User: Which surface of the target does the binder cover?

Reply: The target is a bacterial cupin, and the binder, a nanobody, covers a patch of loops and neighboring strands with its CDR2 and CDR3. All structures and binding changes here are a model's predictions, not observations.

User: These are the sequences, each numbered sequentially rather than by an antibody scheme.

Target: MGEIFEKEDRVDGWVLYILKDRDMRARVRHLNPAAEMGLHSTEGWEEFIHIIGGSGEVFTKPPLSRGQWKSVERGWTFYLHKNTEHCLKASEDGMTYLAVVVRDGFRWRDEKRTTLGDILKDLKSYIKERI

Starting nanobody: QVQLQESGGGLVQAGGSLRLSCTVSGRTLDNYALGWFRQAAGKGREFVAAMTWRTGNSYHTDSVKGRFTISKDSAKNTMYLQMNSLKPEDTAVYYCAHIKYGNYGIRPENYENWGQGTQVTVSS

Predicted complex (target, then binder):
């Protein structure tokens, strides 16, 4: 089965796994107040992040570049290319976000602009096509 | 090679205290979390507490909240578990391990490079 609705507690909050499949994964993640997730890389995946609630900062470091922090809040959308080191840090209000990742070769929507609706449409289409 | 070594276990009466130590060699911990698990006789490994190294965020399982406190000494690459108000139910082998890269979970499969364990026995 390519989809799972499984909640997992974490040191920094929790995650709700929505889809774990070969070419696409999706999850809702919560960071507790003032928590920071572990630094990690998208590796062979591309990642879309949409802030559902709260606020904080996002660190990103694509290959051969300096890392940068940027403030984010509810409604904000962020796209990460392959091999991008990143982490998110919640404000004192905590932070909840949707993360959708796709493996190399999966066709994203137009990279010029990304909306929550576009990402949900892609996720919905993927689930219908493969389940 | 990454190695984790626990120490500080022993025999203590109910209501007593112990402090466990976990010293890590062969790895910089800035992007990791360290965790304590315990295994009572005949049971699986149970999450006790963990902390993120860089930010110091911690999470304790409900049964130890208020009694156990996780902390660190960055200069010594050492994590501690201060265990107060010990109960016979806390009797177990205590293990430390560090999180696999980037995943600050609380399940045993999220962790690697397990230490050999230290026995804690709480008598009534």
């Amino acid at each position: 089965m390519g989809e799972i609705f499984e909640k997992e507690d974490r040191v920094d909050g929790w995650v709700l796994y929505i889809l774990k499949d070969r070419d696409m994964r999706a999850r809702v993640r919560h960071l507790n107040p003032a928590a920071e997730m572990g630094l990690h890389s998208t590796e062979g995946w591309e990642e879309f992040i949409h802030i559902i609630g709260g606020s904080g900062e996002v660190f990103t470091k694509p290959p051969l570049s300096r890392g940068q922090w940027k403030s984010v809040e509810r409604g904000w959308t962020f796209y990460l290319h392959k091999n991008t080191e990143h982490c998110l840090k919640a404000s004192e209000d905590g932070m909840t976000y949707l993360a959708v990742v796709v493996r190399d070769g999966f066709r994203w929507r137009d990279e010029k602009r990304t909306t929550l609706g576009d990402i949900l449409k892609d996720l919905k289409s993927y689930i219908k096509e493969r389940i | 090679q990454v190695q984790l070594q626990e120490s500080g276990g022993g025999l203590v009466q109910a209501g007593g205290s112990l402090r466990l130590s976990c010293t890590v060699s062969g790895r910089t911990l800035d992007n990791y979390a360290l965790g304590w698990f315990r295994q009572a006789a005949g049971k699986g490994r149970e999450f006790v507490a963990a902390m993120t190294w860089r930010t110091g965020n911690s999470y304790h399982t409900d049964s130890v909240k208020g009694r156990f406190t996780i902390s660190k000494d960055s200069a010594k690459n050492t994590m501690y578990l201060q265990m107060n108000s010990l109960k016979p139910e806390d009797t177990a082998v205590y293990y430390c391990a560090h999180i696999k890269y980037g995943n600050y979970g609380i399940r045993p499969e999220n962790y690697e490079n397990w230490g050999q364990g230290t026995q804690v026995t709480v008598s009534s």

With this nanobody as the baseline, what does T52I do in CDR2?

Reply: The substitution is computed to be strongly unfavorable. Binder Thr52 rests against target Val11, and the variant has no reliable pose. Isoleucine would seem to suit a valine neighbor, so the contacts don't explain this.

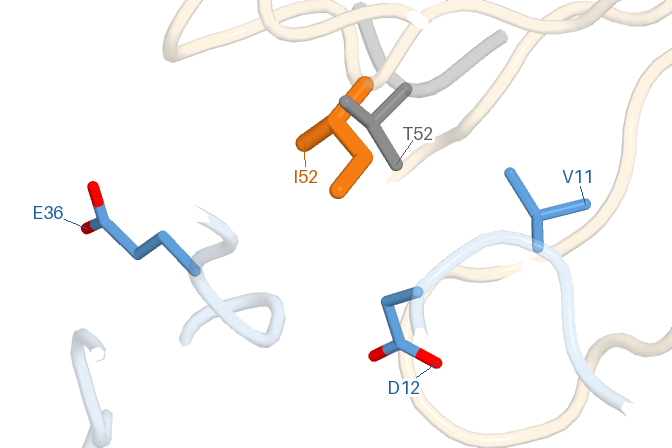
T52I near target Val11, Asp12 and Glu36, with the old side chain gray, the new one orange and target residues blue. The close-ups each come from a single predicted structure, whose polar contacts are dashed; the discussion ignores those that don't recur across predictions.

User: What about Y104G with I106L, in CDR3?

Reply: This pair is computed to be very unfavorable. Binder Tyr104 forms a backbone-to-backbone hydrogen bond with target Val11 and lies against Val11, Asp12, Met37 and Gly38. Binder Ile106 leans on target Asp9 and Arg10. Glycine removes the ring and leucine moves the branch point, and either could account for the uncertain pose.

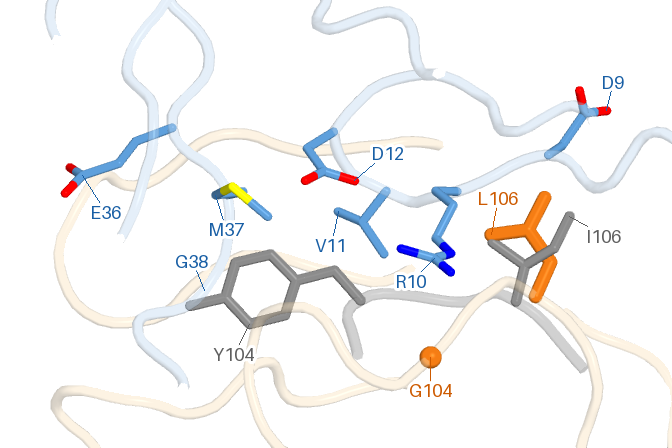
Y104G and I106L laid onto the baseline pose, by target Asp9 to Asp12, Met37 and Gly38.

User: And I106S alone?

Reply: It is computed to be highly unfavorable, with no dependable pose. Small, polar serine probably cannot replace isoleucine's contact with target Asp9 and the hydrocarbon stretch of Arg10.

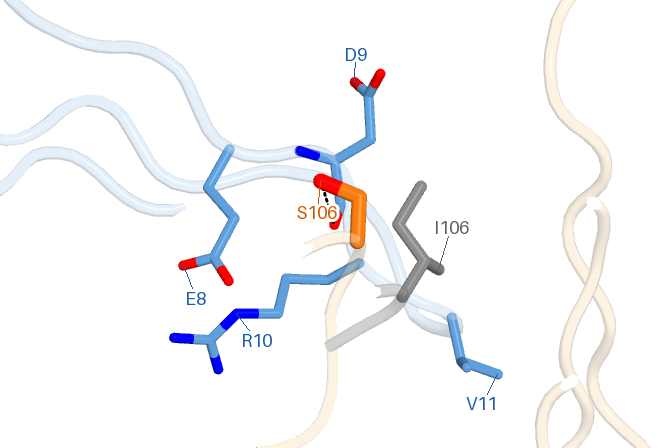
I106S beside target Glu8, Asp9, Arg10 and Val11.

User: How does I106F compare with the baseline?

Reply: Phenylalanine is computed to be strongly unfavorable too, and the binder's placement becomes doubtful. The side chain is still hydrophobic, which suggests that shape also matters beside target Arg10.

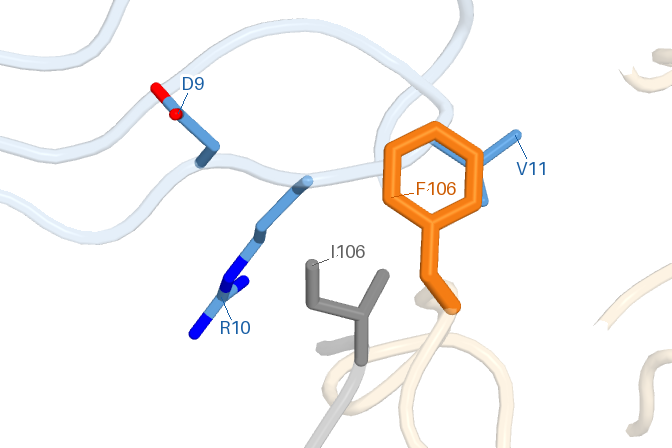
I106F with target Asp9, Arg10 and Val11.

User: What happens with Y59Q and G105A?

Reply: Together they are computed to be very unfavorable. Binder Tyr59, in CDR2, only grazes target Asp9 to Val11, and binder Gly105, in CDR3, brushes Arg10 and Val11. The variant has no trustworthy pose. Losing the ring or restricting glycine's flexible backbone might be responsible.

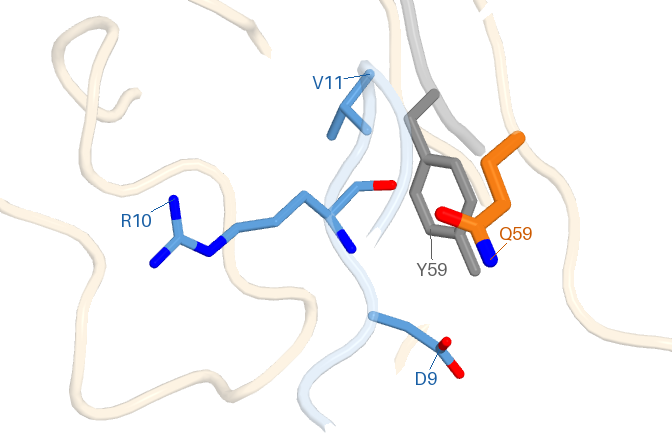
Y59Q near target Asp9, Arg10 and Val11.

User: And M51I with Y104Q?

Reply: That variant is computed to be markedly unfavorable and cannot be placed reliably. Binder Met51, in CDR2, has only marginal contact with target Val11. Losing the broad face of binder Tyr104 seems the likelier cause, though the effects aren't separated.

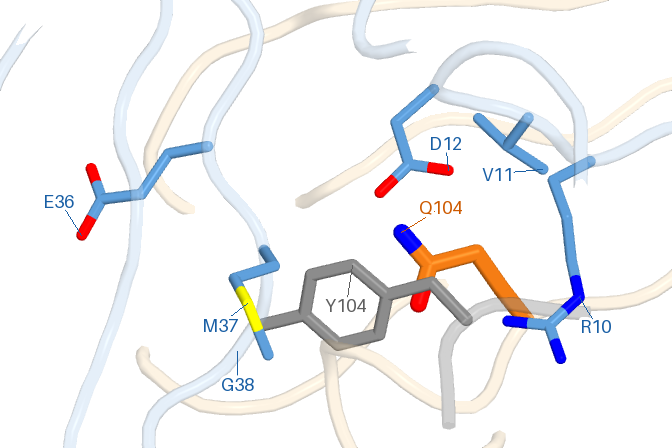
Y104Q among target Val11, Asp12, Met37 and Gly38.

User: What does Y104F do?

Reply: It is computed to be strongly unfavorable, leaving the pose uncertain. Only the hydroxyl is removed, so a ring alone appears insufficient. Tyrosine's hydrogen bond to target Val11 uses the backbone, so the contacts don't show why the hydroxyl matters.

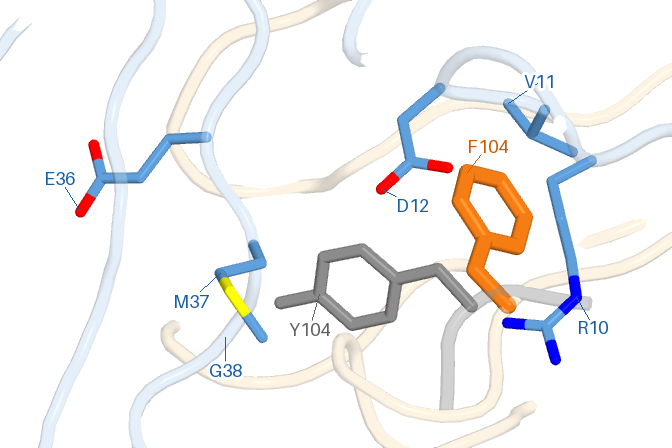
Y104F by target Val11, Asp12, Met37 and Gly38.

User: And Y104N?

Reply: Asparagine is computed to be very unfavorable, again without a credible pose. It is polar but probably too short to span target Val11 and Met37 as tyrosine does.

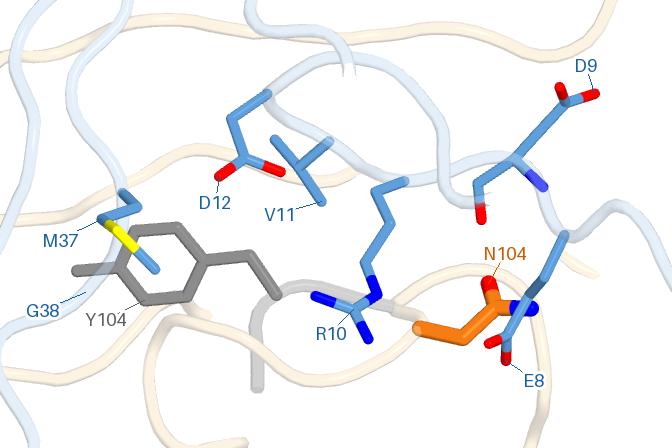
Y104N laid onto the baseline pose, near target Val11, Asp12, Met37 and Gly38.

User: How do G102D and Y104K fare?

Reply: The combination is computed to be highly unfavorable, and no pose is convincing. Binder Gly102 skims target Gly38, Leu39 and His40, where aspartate adds bulk and charge. Lysine meanwhile replaces the tyrosine ring with a flexible, charged chain. Either could disrupt CDR3.

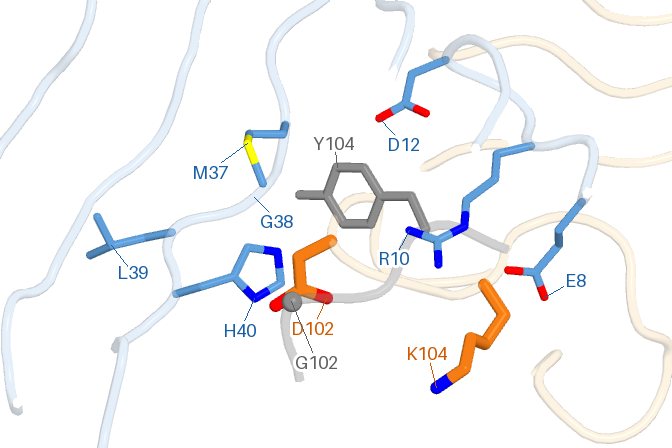
Y104K and G102D with target Arg10, Asp12 and Met37 to His40.

User: What about K100P, in CDR3?

Reply: K100P is computed to be favorable, and it becomes the baseline. Neither lysine nor proline holds a steady contact with the target, so the effect is presumably indirect, perhaps a stiffening of the loop. Binder Thr52 and Asn57 gain contact with target Asp12, while binder Tyr104 loses its packing against Asp12, Met37 and Gly38.

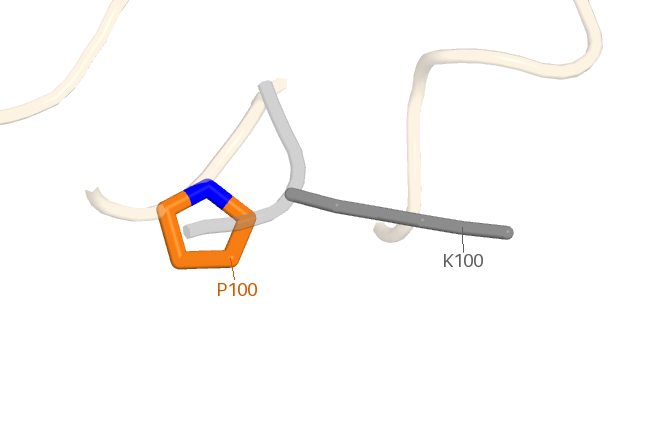
K100P with the old binder laid onto the new pose, and no target residue close enough to be drawn.

User: On that baseline, what do T52I and Y101R do?

Reply: The pair is computed to be favorable, so both join Pro100 in the baseline. Binder Ile52 keeps threonine's contacts with target Val11 and Asp12. Binder Tyr101 lies against target Gly38 and Leu39, whereas arginine keeps the Leu39 contact and forms a salt bridge with Glu85.

Nearby, binder Gly102 gains a backbone-to-backbone hydrogen bond with target Leu39, and binder Asn103 now presses against target Arg10 and hydrogen-bonds to His40. Binder Thr55 and Asn57 lose contact with target Glu36 and Asp12, respectively.

The charge pairing is a plausible source of the gain, but neither substitution is isolated here. Since T52I alone is strongly unfavorable in the starting design's prediction, its effect may depend on context.

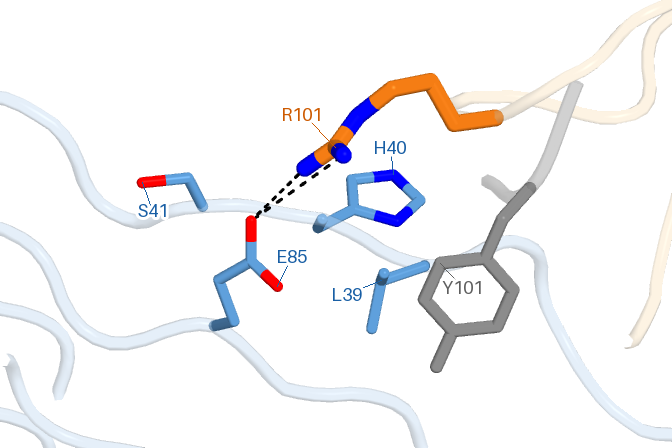
Y101R with the old binder laid onto the new pose, by target Leu39, His40, Ser41 and Glu85.

User: And M51F?

Reply: It is computed to be roughly neutral, and the baseline keeps methionine. Both side chains make only glancing contact with target Val11, so the ring seems to add little.

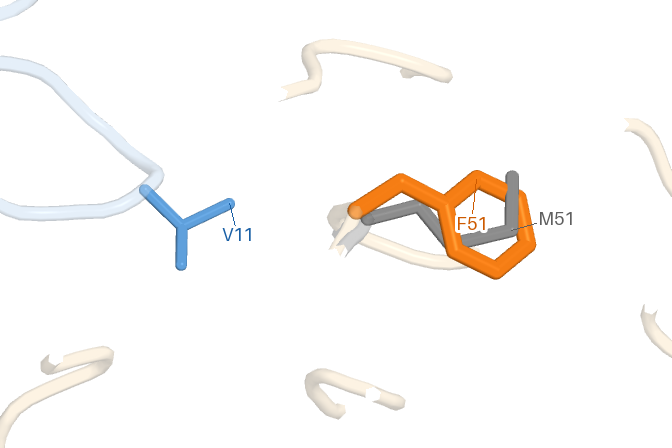
M51F near target Val11.

User: What about G105M with I106K?

Reply: These are computed to be strongly unfavorable, with no secure pose. Methionine adds bulk where binder Gly105 passes target Arg10 and Val11. Lysine puts a positive charge where binder Ile106 meets the positive Arg10. Crowding or repulsion could explain it.

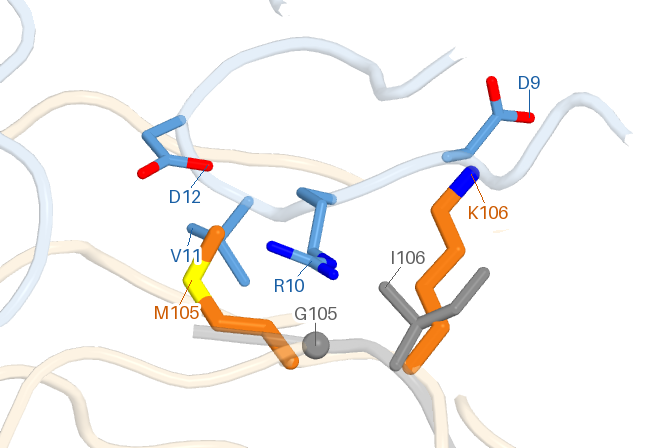
I106K and G105M laid onto the baseline pose, beside target Asp9 to Asp12.

User: How do R54S and R101P fare?

Reply: The variant is computed to be very unfavorable, and its placement is unreliable. It removes two salt bridges, from binder Arg54 in CDR2 to target Glu36 and from binder Arg101 to target Glu85. Proline may also distort CDR3, so the cost can't be apportioned.

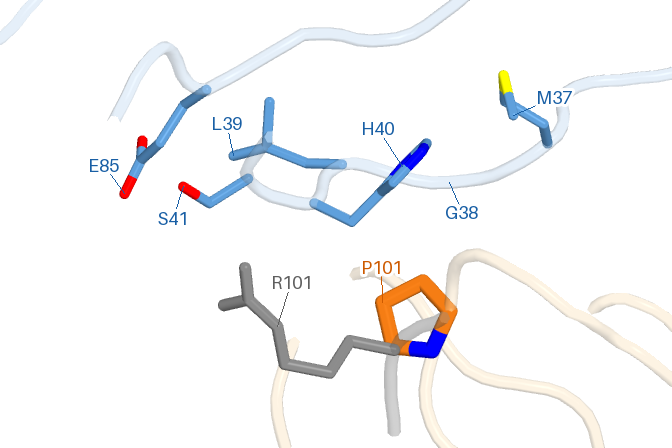
R101P near target Leu39, His40 and Glu85.

User: And Y104H?

Reply: Histidine is computed to be strongly unfavorable and yields no firm pose. In this baseline, binder Tyr104 lies against target Val11, Met37 and Gly38. A smaller polar ring apparently cannot match its particular reach and chemistry.

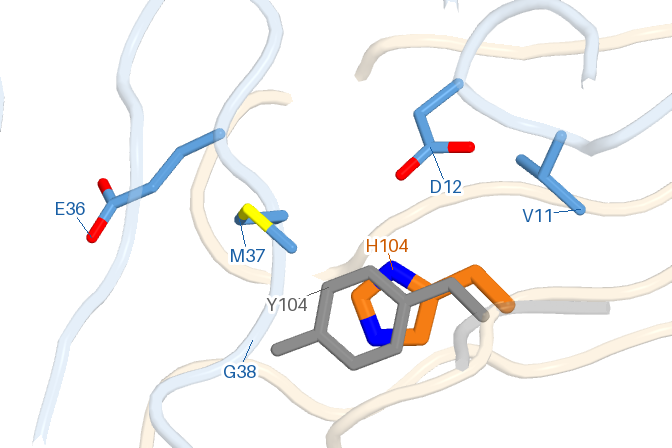
Y104H among target Val11, Asp12, Met37 and Gly38.

User: Which design comes out best overall?

Reply: The one carrying T52I, K100P and Y101R. It is computed to be far more favorable than the start, and its interface is modelled with confidence.

Final nanobody: QVQLQESGGGLVQAGGSLRLSCTVSGRTLDNYALGWFRQAAGKGREFVAAMIWRTGNSYHTDSVKGRFTISKDSAKNTMYLQMNSLKPEDTAVYYCAHIPRGNYGIRPENYENWGQGTQVTVSS

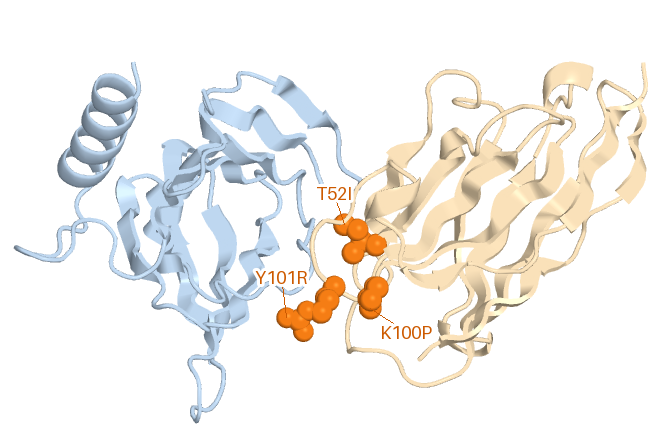
The whole final complex, with the target pale blue, the binder pale orange and side chains that differ from the start as orange spheres.

User: So what does this target want from a binder?

Reply: The predictions favor covering target Val11, here with binder Ala50, Ile52, Tyr59 and Tyr104. They favor tyrosine specifically at binder position 104, and isoleucine at 106 against target Arg10.

Around that center, the best model pairs binder Arg54, Arg101 and Arg107 with target Glu36, Glu85 and Glu8, respectively. Binder Asn103 hydrogen-bonds to target Arg10 and His40, and binder Gly102 to the backbone of target Leu39. Proline is favored at binder position 100, without steady contact of its own.

The predictions argue against replacing binder Tyr104 or Ile106, even with similar residues. Enlarging binder Gly102 or Gly105, or giving up Tyr59 or the salt bridges of Arg54 and Arg101, also looks risky, though that evidence comes only from paired substitutions.